Client: What is the target?

Consultant: It is a THD domain-containing protein from Euteleosteomorpha, possibly just one domain of it. The binder is an antibody Fv.

Client: Here is the target sequence: MSFKRLKRDQGSSRAVASFLQLTASSIKQLETKGNIAVIPWTVSVQHGKAITQKENRIVVQEDGYYLVFGQVLFKSPSIVMGHIIQSWGHAGAAATSTELLRCLQEMPGETPTNTCYTAGVVQLHQGDELELVIPFRPQALISMDADSTFFGVIQLN

And the starting Fv: VH: EVQLQQSGPELVKPGASVKVSCKASGYTFTDLLMYWVKQSHGKSLEWIGYIIPRSDNTSYNQKFKGKATLTVDKSSSTAFMHLNSLTSEDSAVYYCARGGEDGGLEMVYWGQGTSVTVSS VL: DIVLTQSPASLAVSLGQRATISCKASQSVTKAGETLLNWYQQKPGQPPKLLIYAASKRASAIPARFSGSGSGTDFTLNIHPVQEEDAATYYCQQGHDFPMTFGGGTKLEIK

Backbone model:
Amino acid sequence: MSFKRLKRDQGSSRAVASFLQLTASSIKQLETKGNIAVIPWTVSVQHGKAITQKENRIVVQEDGYYLVFGQVLFKSPSIVMGHIIQSWGHAGAAATSTELLRCLQEMPGETPTNTCYTAGVVQLHQGDELELVIPFRPQALISMDADSTFFGVIQLN
Amino acid sequence: EVQLQQSGPELVKPGASVKVSCKASGYTFTDLLMYWVKQSHGKSLEWIGYIIPRSDNTSYNQKFKGKATLTVDKSSSTAFMHLNSLTSEDSAVYYCARGGEDGGLEMVYWGQGTSVTVSS
Amino acid sequence: DIVLTQSPASLAVSLGQRATISCKASQSVTKAGETLLNWYQQKPGQPPKLLIYAASKRASAIPARFSGSGSGTDFTLNIHPVQEEDAATYYCQQGHDFPMTFGGGTKLEIK
Repeated sequence: MSFKRLKRDQGSSRAVASFLQLTASSIKQLETKGNIAVIPWTVSVQHGKAITQKENRIVVQEDGYYLVFGQVLFKSPSIVMGHIIQSWGHAGAAATSTELLRCLQEMPGETPTNTCYTAGVVQLHQGDELELVIPFRPQALISMDADSTFFGVIQLN
Repeated sequence: EVQLQQSGPELVKPGASVKVSCKASGYTFTDLLMYWVKQSHGKSLEWIGYIIPRSDNTSYNQKFKGKATLTVDKSSSTAFMHLNSLTSEDSAVYYCARGGEDGGLEMVYWGQGTSVTVSS
Repeated sequence: DIVLTQSPASLAVSLGQRATISCKASQSVTKAGETLLNWYQQKPGQPPKLLIYAASKRASAIPARFSGSGSGTDFTLNIHPVQEEDAATYYCQQGHDFPMTFGGGTKLEIK
């Protein structure tokens, strides 16, 4: 008696989602703008045309649903650290941003090190610009290692 | 205990400059923001700016850009505010204040204040 | 700039009663799940003293008779029961947008 082996691969292998992942630049320093800290990004990996970089922002080129994620490794002695991922509509020219995702973590008192990670699915529109910022903590001290601090977007379907 | 000791009163003429000092003790000076705040007689408080002692990065209220310059000396745990081209509108009490550990931008510990009087 | 409007400008409250001080912001001071509104007490000849941060959290060593509440744009400082040493001017302050700004102050007198 032989068992019939089912074929697993019936789909097309041609379609890989567009994606972009940025990592902290090891040769630049954390920048402050008023009450926020801004991470200087460099491209780690990129595929497709739907997601591009513009300075320190990620730009989506098509309407749709996207997986957005970010991680920051904090080394600050403050009690609480965190970041947000926000979007700027009207091709980045909107007067106010929309908060998409947020992350907060308690910091240890001794050897203050902790990782703050978030990910979520959001609906975005063509031209939206995404930005990861550290609000209200201009004194933040973070790891600039690529494996520790990164920010990315994956186009779904 | 956290203490911020400011320099003494200043009586100066219009057009002169003044440098106010704020010596910190009781905590690690490089860990937290140092704020400067102005209070004119009988009036509310105005935020001048902050300095991050670890990096020397500053942020100023636009109203005080060109008027105030914030610096630190890490070796003495002392913050400084330099005011230039003084006028009678600069007469006020000036405070230094240390930021909170929560990152919420509250001003937790305050210096005793430095009176600056600009008189012709 | 975010304008903070305090009311009343002054009030007189009998010992043991409740003092209620309002602070209204010209726009929301809540972002990232954090409300950046603080309250300070200032007595004549002294620096300000932090009472309340994050709208409702008491600073270290502040008596329970001081309480803060509110969200968005409308905030309240309550003092109950009012004691003699509470005669002071009270300021709200926001850190949400730079420049950070203070309210105009509310003078509390004990009658």

Where does it sit?

Consultant: Mostly on target loops, around G34 and N35, P77 to I79, and F136 to Q139. Numbering is sequential along each chain, antibody included. Every structure and binding outcome here comes from a prediction model, not from measurement.

Client: The first round makes heavy-chain D31->F and I52->F, and light-chain D97->E. D31 rests on target P77, I52 on P138 and Q139, and D97 grazes N35.

Consultant: Predicted affinity is essentially unchanged, so the starting design remains the template. F31 adds target L141, while F52 loses P138; gain and loss may cancel.

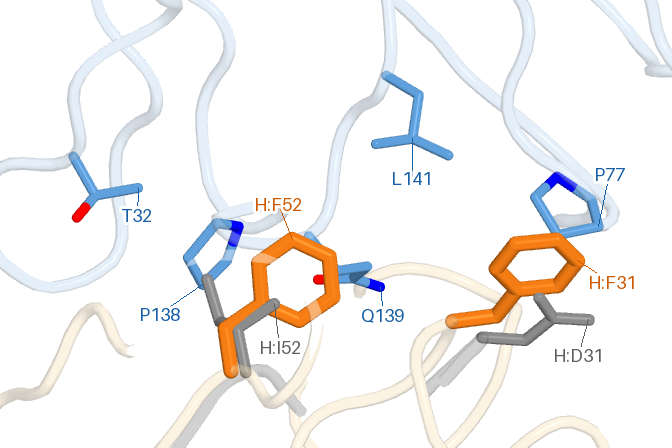
Heavy-chain I52->F and D31->F near target P77, P138, Q139 and L141, with old side chains gray, new ones orange and target residues blue. Dashes in these pictures mark polar contacts in a single prediction; the text follows the consensus of the predictions, so the two can differ.

Client: What about heavy-chain Y50->T and L105->I with light-chain F98->Y? Y50 hydrogen-bonds to target G34's backbone and contacts P138, L105 meets F136, and F98 covers G34 and N35.

Consultant: Predicted affinity falls sharply, and no reliable pose emerges. Threonine is probably too short to replace the tyrosine's bond, though any of the three could be responsible.

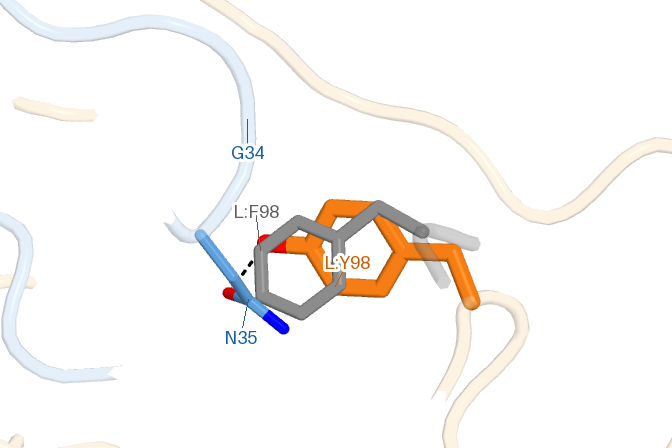
Light-chain F98->Y beside target G34 and N35.

Client: Take heavy-chain R54->K and light-chain F98->W. R54 brushes target Q139 and L141; F98 lies against G34 and N35.

Consultant: The predicted effect is strongly negative, leaving the placement uncertain. Both rounds enlarging F98 fare badly, suggesting limited room, but neither isolates it.

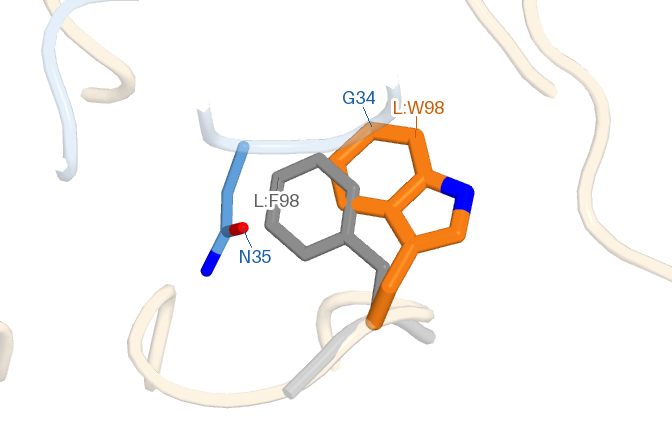
Light-chain F98->W beside target G34 and N35.

Client: Now heavy-chain S59->T and L105->I, plus light-chain G95->T. S59 skims target G34, L105 contacts F136, and G95's backbone bonds to N35.

Consultant: This ranks far lower, without a dependable pose. Each new side chain branches next to the backbone, which might distort these loops, especially where glycine was.

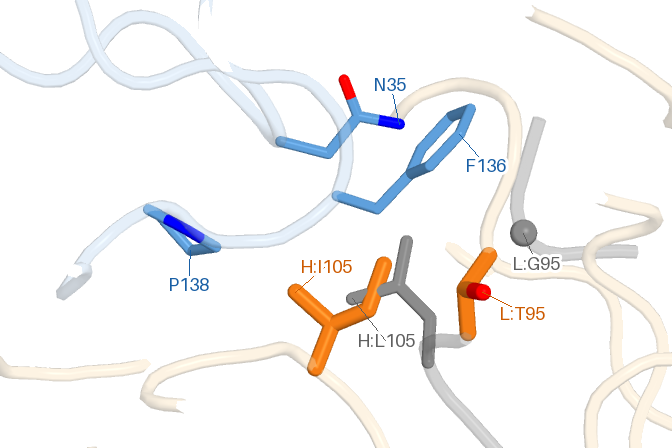
Heavy-chain L105->I and light-chain G95->T with target N35, F136 and P138.

Client: And heavy-chain S59->Y, E101->M and D102->N? S59 hardly reaches target G34. E101 and D102 lean on I79, with E101 also bonding backbone to backbone.

Consultant: Predicted affinity rises, and this becomes the template. Y59 packs against target G34. M101 keeps the I79 bond, contacts P77 and S78, and adds a backbone bond to S78, while N102 only brushes S78 and I79. Removing two charges beside an uncharged loop plausibly helps, as may the added packing.

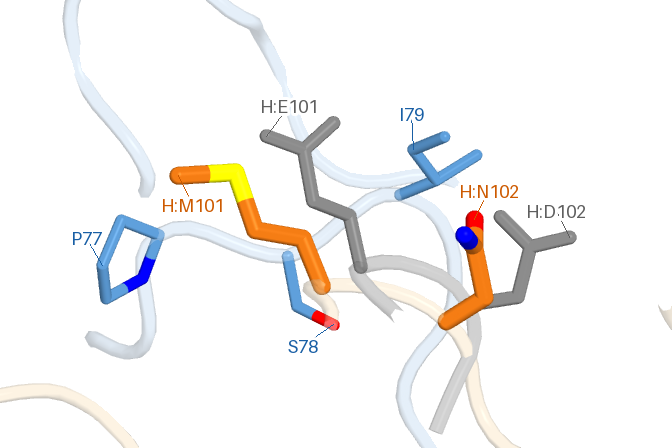
Heavy-chain E101->M and D102->N along target P77, S78 and I79.

Client: Next, heavy-chain L105->H and light-chain D97->N. L105 rests against target F136; D97 has no lasting contact.

Consultant: The pair is predicted to stabilize the complex and joins the template. H105 hydrogen-bonds to target N35 and the F136 backbone, which leucine's side chain cannot do, while N97 just grazes N35. Heavy-chain N102 gains a backbone bond to R137, and M101 loses P77 and shifts its backbone pairing from I79 to V80. Histidine bridging two loops is the likelier explanation, though it is not isolated.

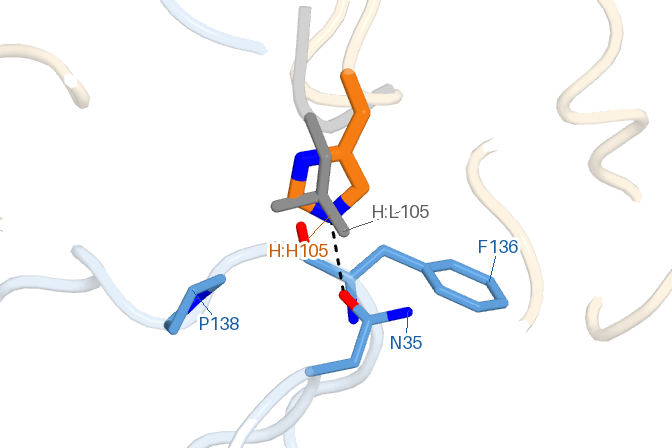
Heavy-chain L105->H with target N35, F136 and P138.

Client: How about heavy-chain L33->E and light-chain N97->S? L33 lies on target P138 and Q139, and N97 brushes N35.

Consultant: That is computed to be very unfavorable. The antibody adopts another pose, where E33 contacts target I79 and forms a salt bridge with R137, and S97 has no steady partner. The bridge apparently cannot compensate for losing the original fit.

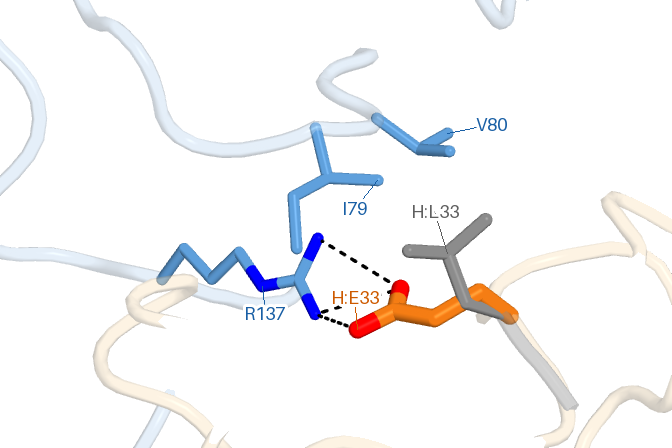
Heavy-chain L33->E near target I79, V80 and R137, with the old binder superposed on the new pose.

Client: Consider heavy-chain D56->G and M101->E with light-chain K31->M. D56 has no stable contact, M101 meets target S78 and pairs with V80's backbone, and K31 lies along F136.

Consultant: It ranks much lower, with no trustworthy pose. Restoring one negative charge and removing a lysine near target E99 might both cost, but the causes cannot be separated.

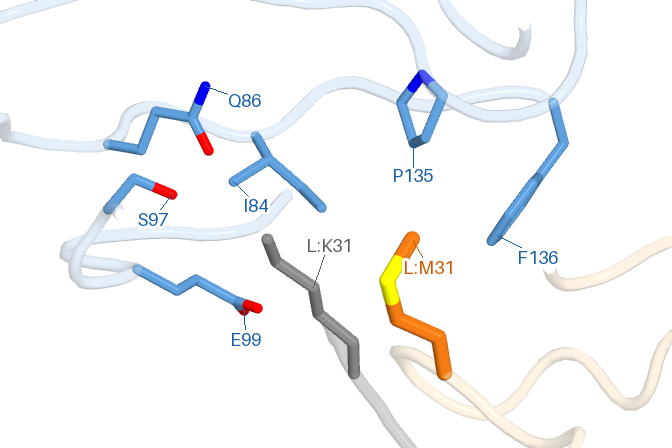
Light-chain K31->M among target I84, Q86, E99, P135 and F136.

Client: What of light-chain E34->D and L36->E? E34 contacts target L104 and forms a salt bridge with R137; L36 sits on F136.

Consultant: Predicted affinity drops steeply, and the pose is unresolved. The shorter aspartate may miss the arginine, while glutamate would put charge against an aromatic ring.

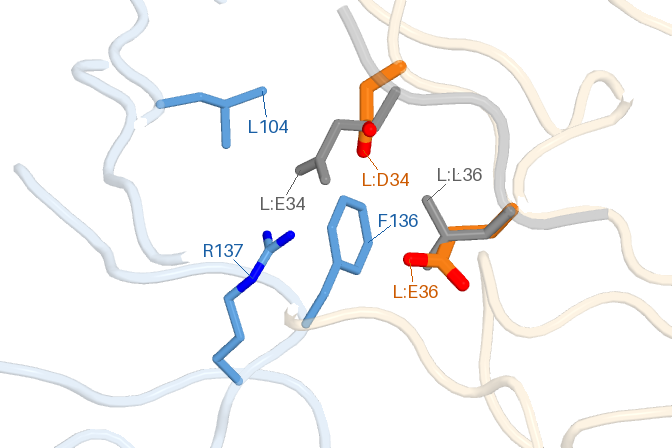
Light-chain E34->D and L36->E, overlaid on the earlier pose, with target L104, F136 and R137.

Client: Then heavy-chain L32->A and G100->E, and light-chain G33->L. The first two positions graze target I79, the third R102.

Consultant: These are predicted to destabilize the complex greatly, and no convincing pose remains. Such faint contacts explain little; the glycines may permit loop shapes that other residues resist.

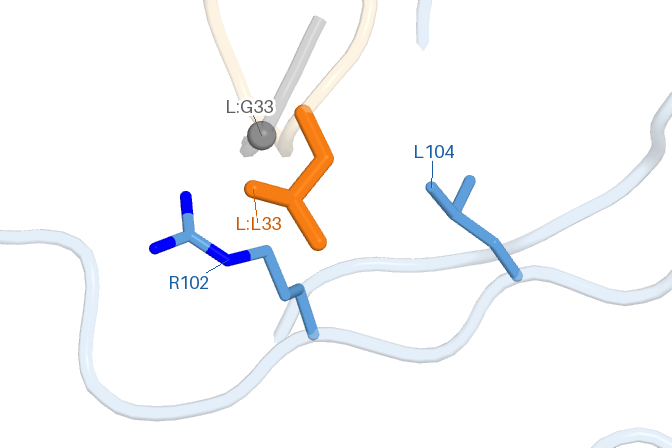
Light-chain G33->L near target R102 and L104.

Client: Suppose heavy-chain M101->E accompanies light-chain L36->Q. M101 contacts target S78 and bonds to V80's backbone, and L36 meets F136.

Consultant: The predicted effect is negative. Yet those contacts persist, and E101 adds target I79, so lost contacts are not the explanation. More polar side chains may simply suit these greasy neighbors less well.

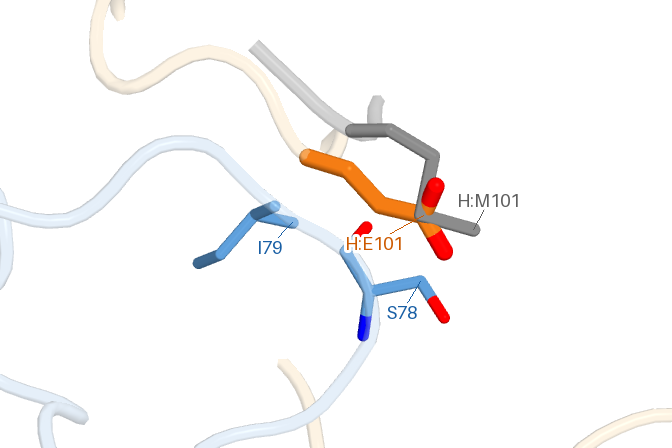
Heavy-chain M101->E beside target S78 and I79.

Client: What happens with heavy-chain D31->G and I52->P, plus light-chain G33->K? D31 touches target P77, I52 covers P138 and Q139, and G33 skims R102.

Consultant: Predicted affinity falls a long way, with no credible placement. Glycine removes a packing side chain, proline constrains the backbone, and lysine could repel the arginine; any might matter.

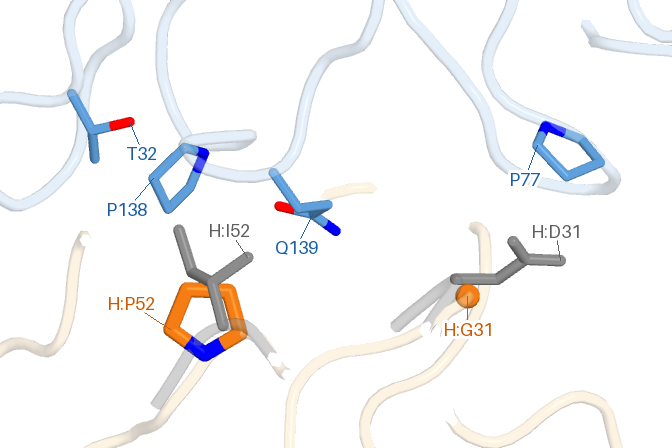
Heavy-chain D31->G and I52->P, overlaid on the earlier pose, with target T32, P77, P138 and Q139.

Client: And heavy-chain L32->H with light-chain T30->S and H96->S? L32 brushes target I79, T30 has no steady contact, and H96 touches F136 while its backbone bonds to N35.

Consultant: This ranks higher and becomes the template. H32 grazes target P77, S30 stays free, and S96 keeps the N35 bond but leaves F136. Heavy-chain M101 trades its V80 bond for backbone bonds to S78 and I79, and packs against I79; light-chain A32 loses its bond to E99. The antibody may settle better, but the contacts single out no mutation.

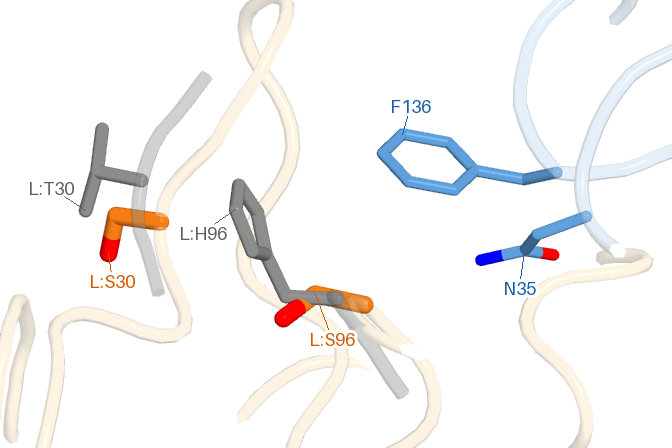
Light-chain H96->S and T30->S with target N35 and F136.

Client: Take heavy-chain N57->Q and M101->W. N57 hydrogen-bonds to target T32, and M101 runs along P77, S78 and I79, with backbone bonds to the latter two.

Consultant: The combination is computed to be highly unfavorable and yields no reliable pose. Glutamine could overshoot the threonine, and rigid tryptophan may not fit where flexible methionine does.

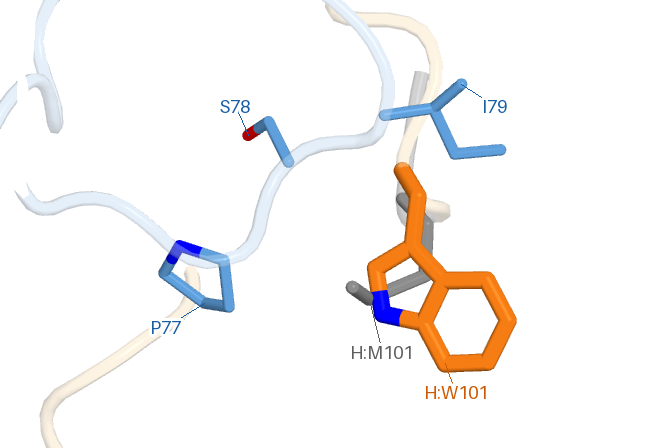
Heavy-chain M101->W beside target P77, S78 and I79.

Client: What about heavy-chain Y50->F with light-chain G95->Y and N97->A? Y50 bonds to target G34's backbone and packs against G34 and P138. G95's backbone bonds to N35, which N97 brushes.

Consultant: The predicted effect is heavily negative, with the pose undetermined. Phenylalanine, like threonine earlier, cannot supply the tyrosine's hydroxyl, and replacing G95 may again disturb its loop. Neither is isolated.

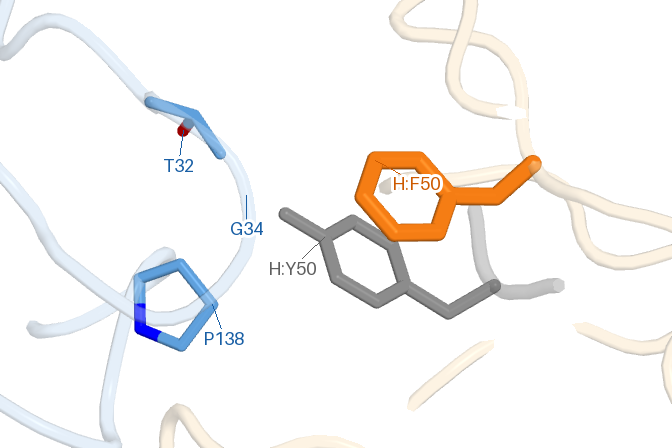
Heavy-chain Y50->F near target T32, G34 and P138.

Client: Which design is best overall?

Consultant: The template carrying heavy-chain L32->H, S59->Y, E101->M, D102->N and L105->H, and light-chain T30->S, H96->S and D97->N. It ranks far higher than the start, with a confidently predicted interface.

Its sequence is: VH: EVQLQQSGPELVKPGASVKVSCKASGYTFTDHLMYWVKQSHGKSLEWIGYIIPRSDNTYYNQKFKGKATLTVDKSSSTAFMHLNSLTSEDSAVYYCARGGMNGGHEMVYWGQGTSVTVSS VL: DIVLTQSPASLAVSLGQRATISCKASQSVSKAGETLLNWYQQKPGQPPKLLIYAASKRASAIPARFSGSGSGTDFTLNIHPVQEEDAATYYCQQGSNFPMTFGGGTKLEIK

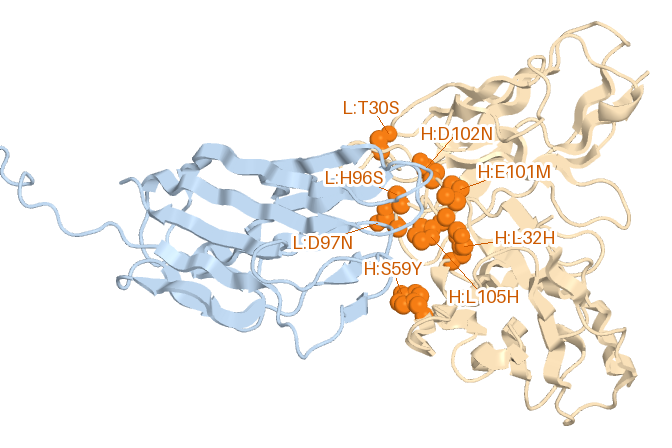
The whole final complex, target pale blue and binder pale orange, with side chains that differ from the start as orange spheres.

Client: So what does this target want from a binder?

Consultant: Around target G34 and N35, the predictions favor aromatics at heavy-chain Y50 and Y59 and light-chain F98, with backbone bonds from light-chain G95 and S96. Heavy-chain H105 links N35 to the F136 backbone, and N57 bonds to T32.

Along target P77 to I79, they favor a flexible, uncharged side chain like heavy-chain M101. Target F136 and P138 suit nonpolar partners, namely light-chain L36 and heavy-chain L33 and I52, while R137 pairs with light-chain E34.

They disfavor acids at heavy-chain 33 and 101, polar residues at light-chain 36, enlarging light-chain F98, losing heavy-chain Y50's hydroxyl, and replacing the glycines at light-chain 33 and 95 or heavy-chain 100. Since mutations always come in groups here, each preference is an inference.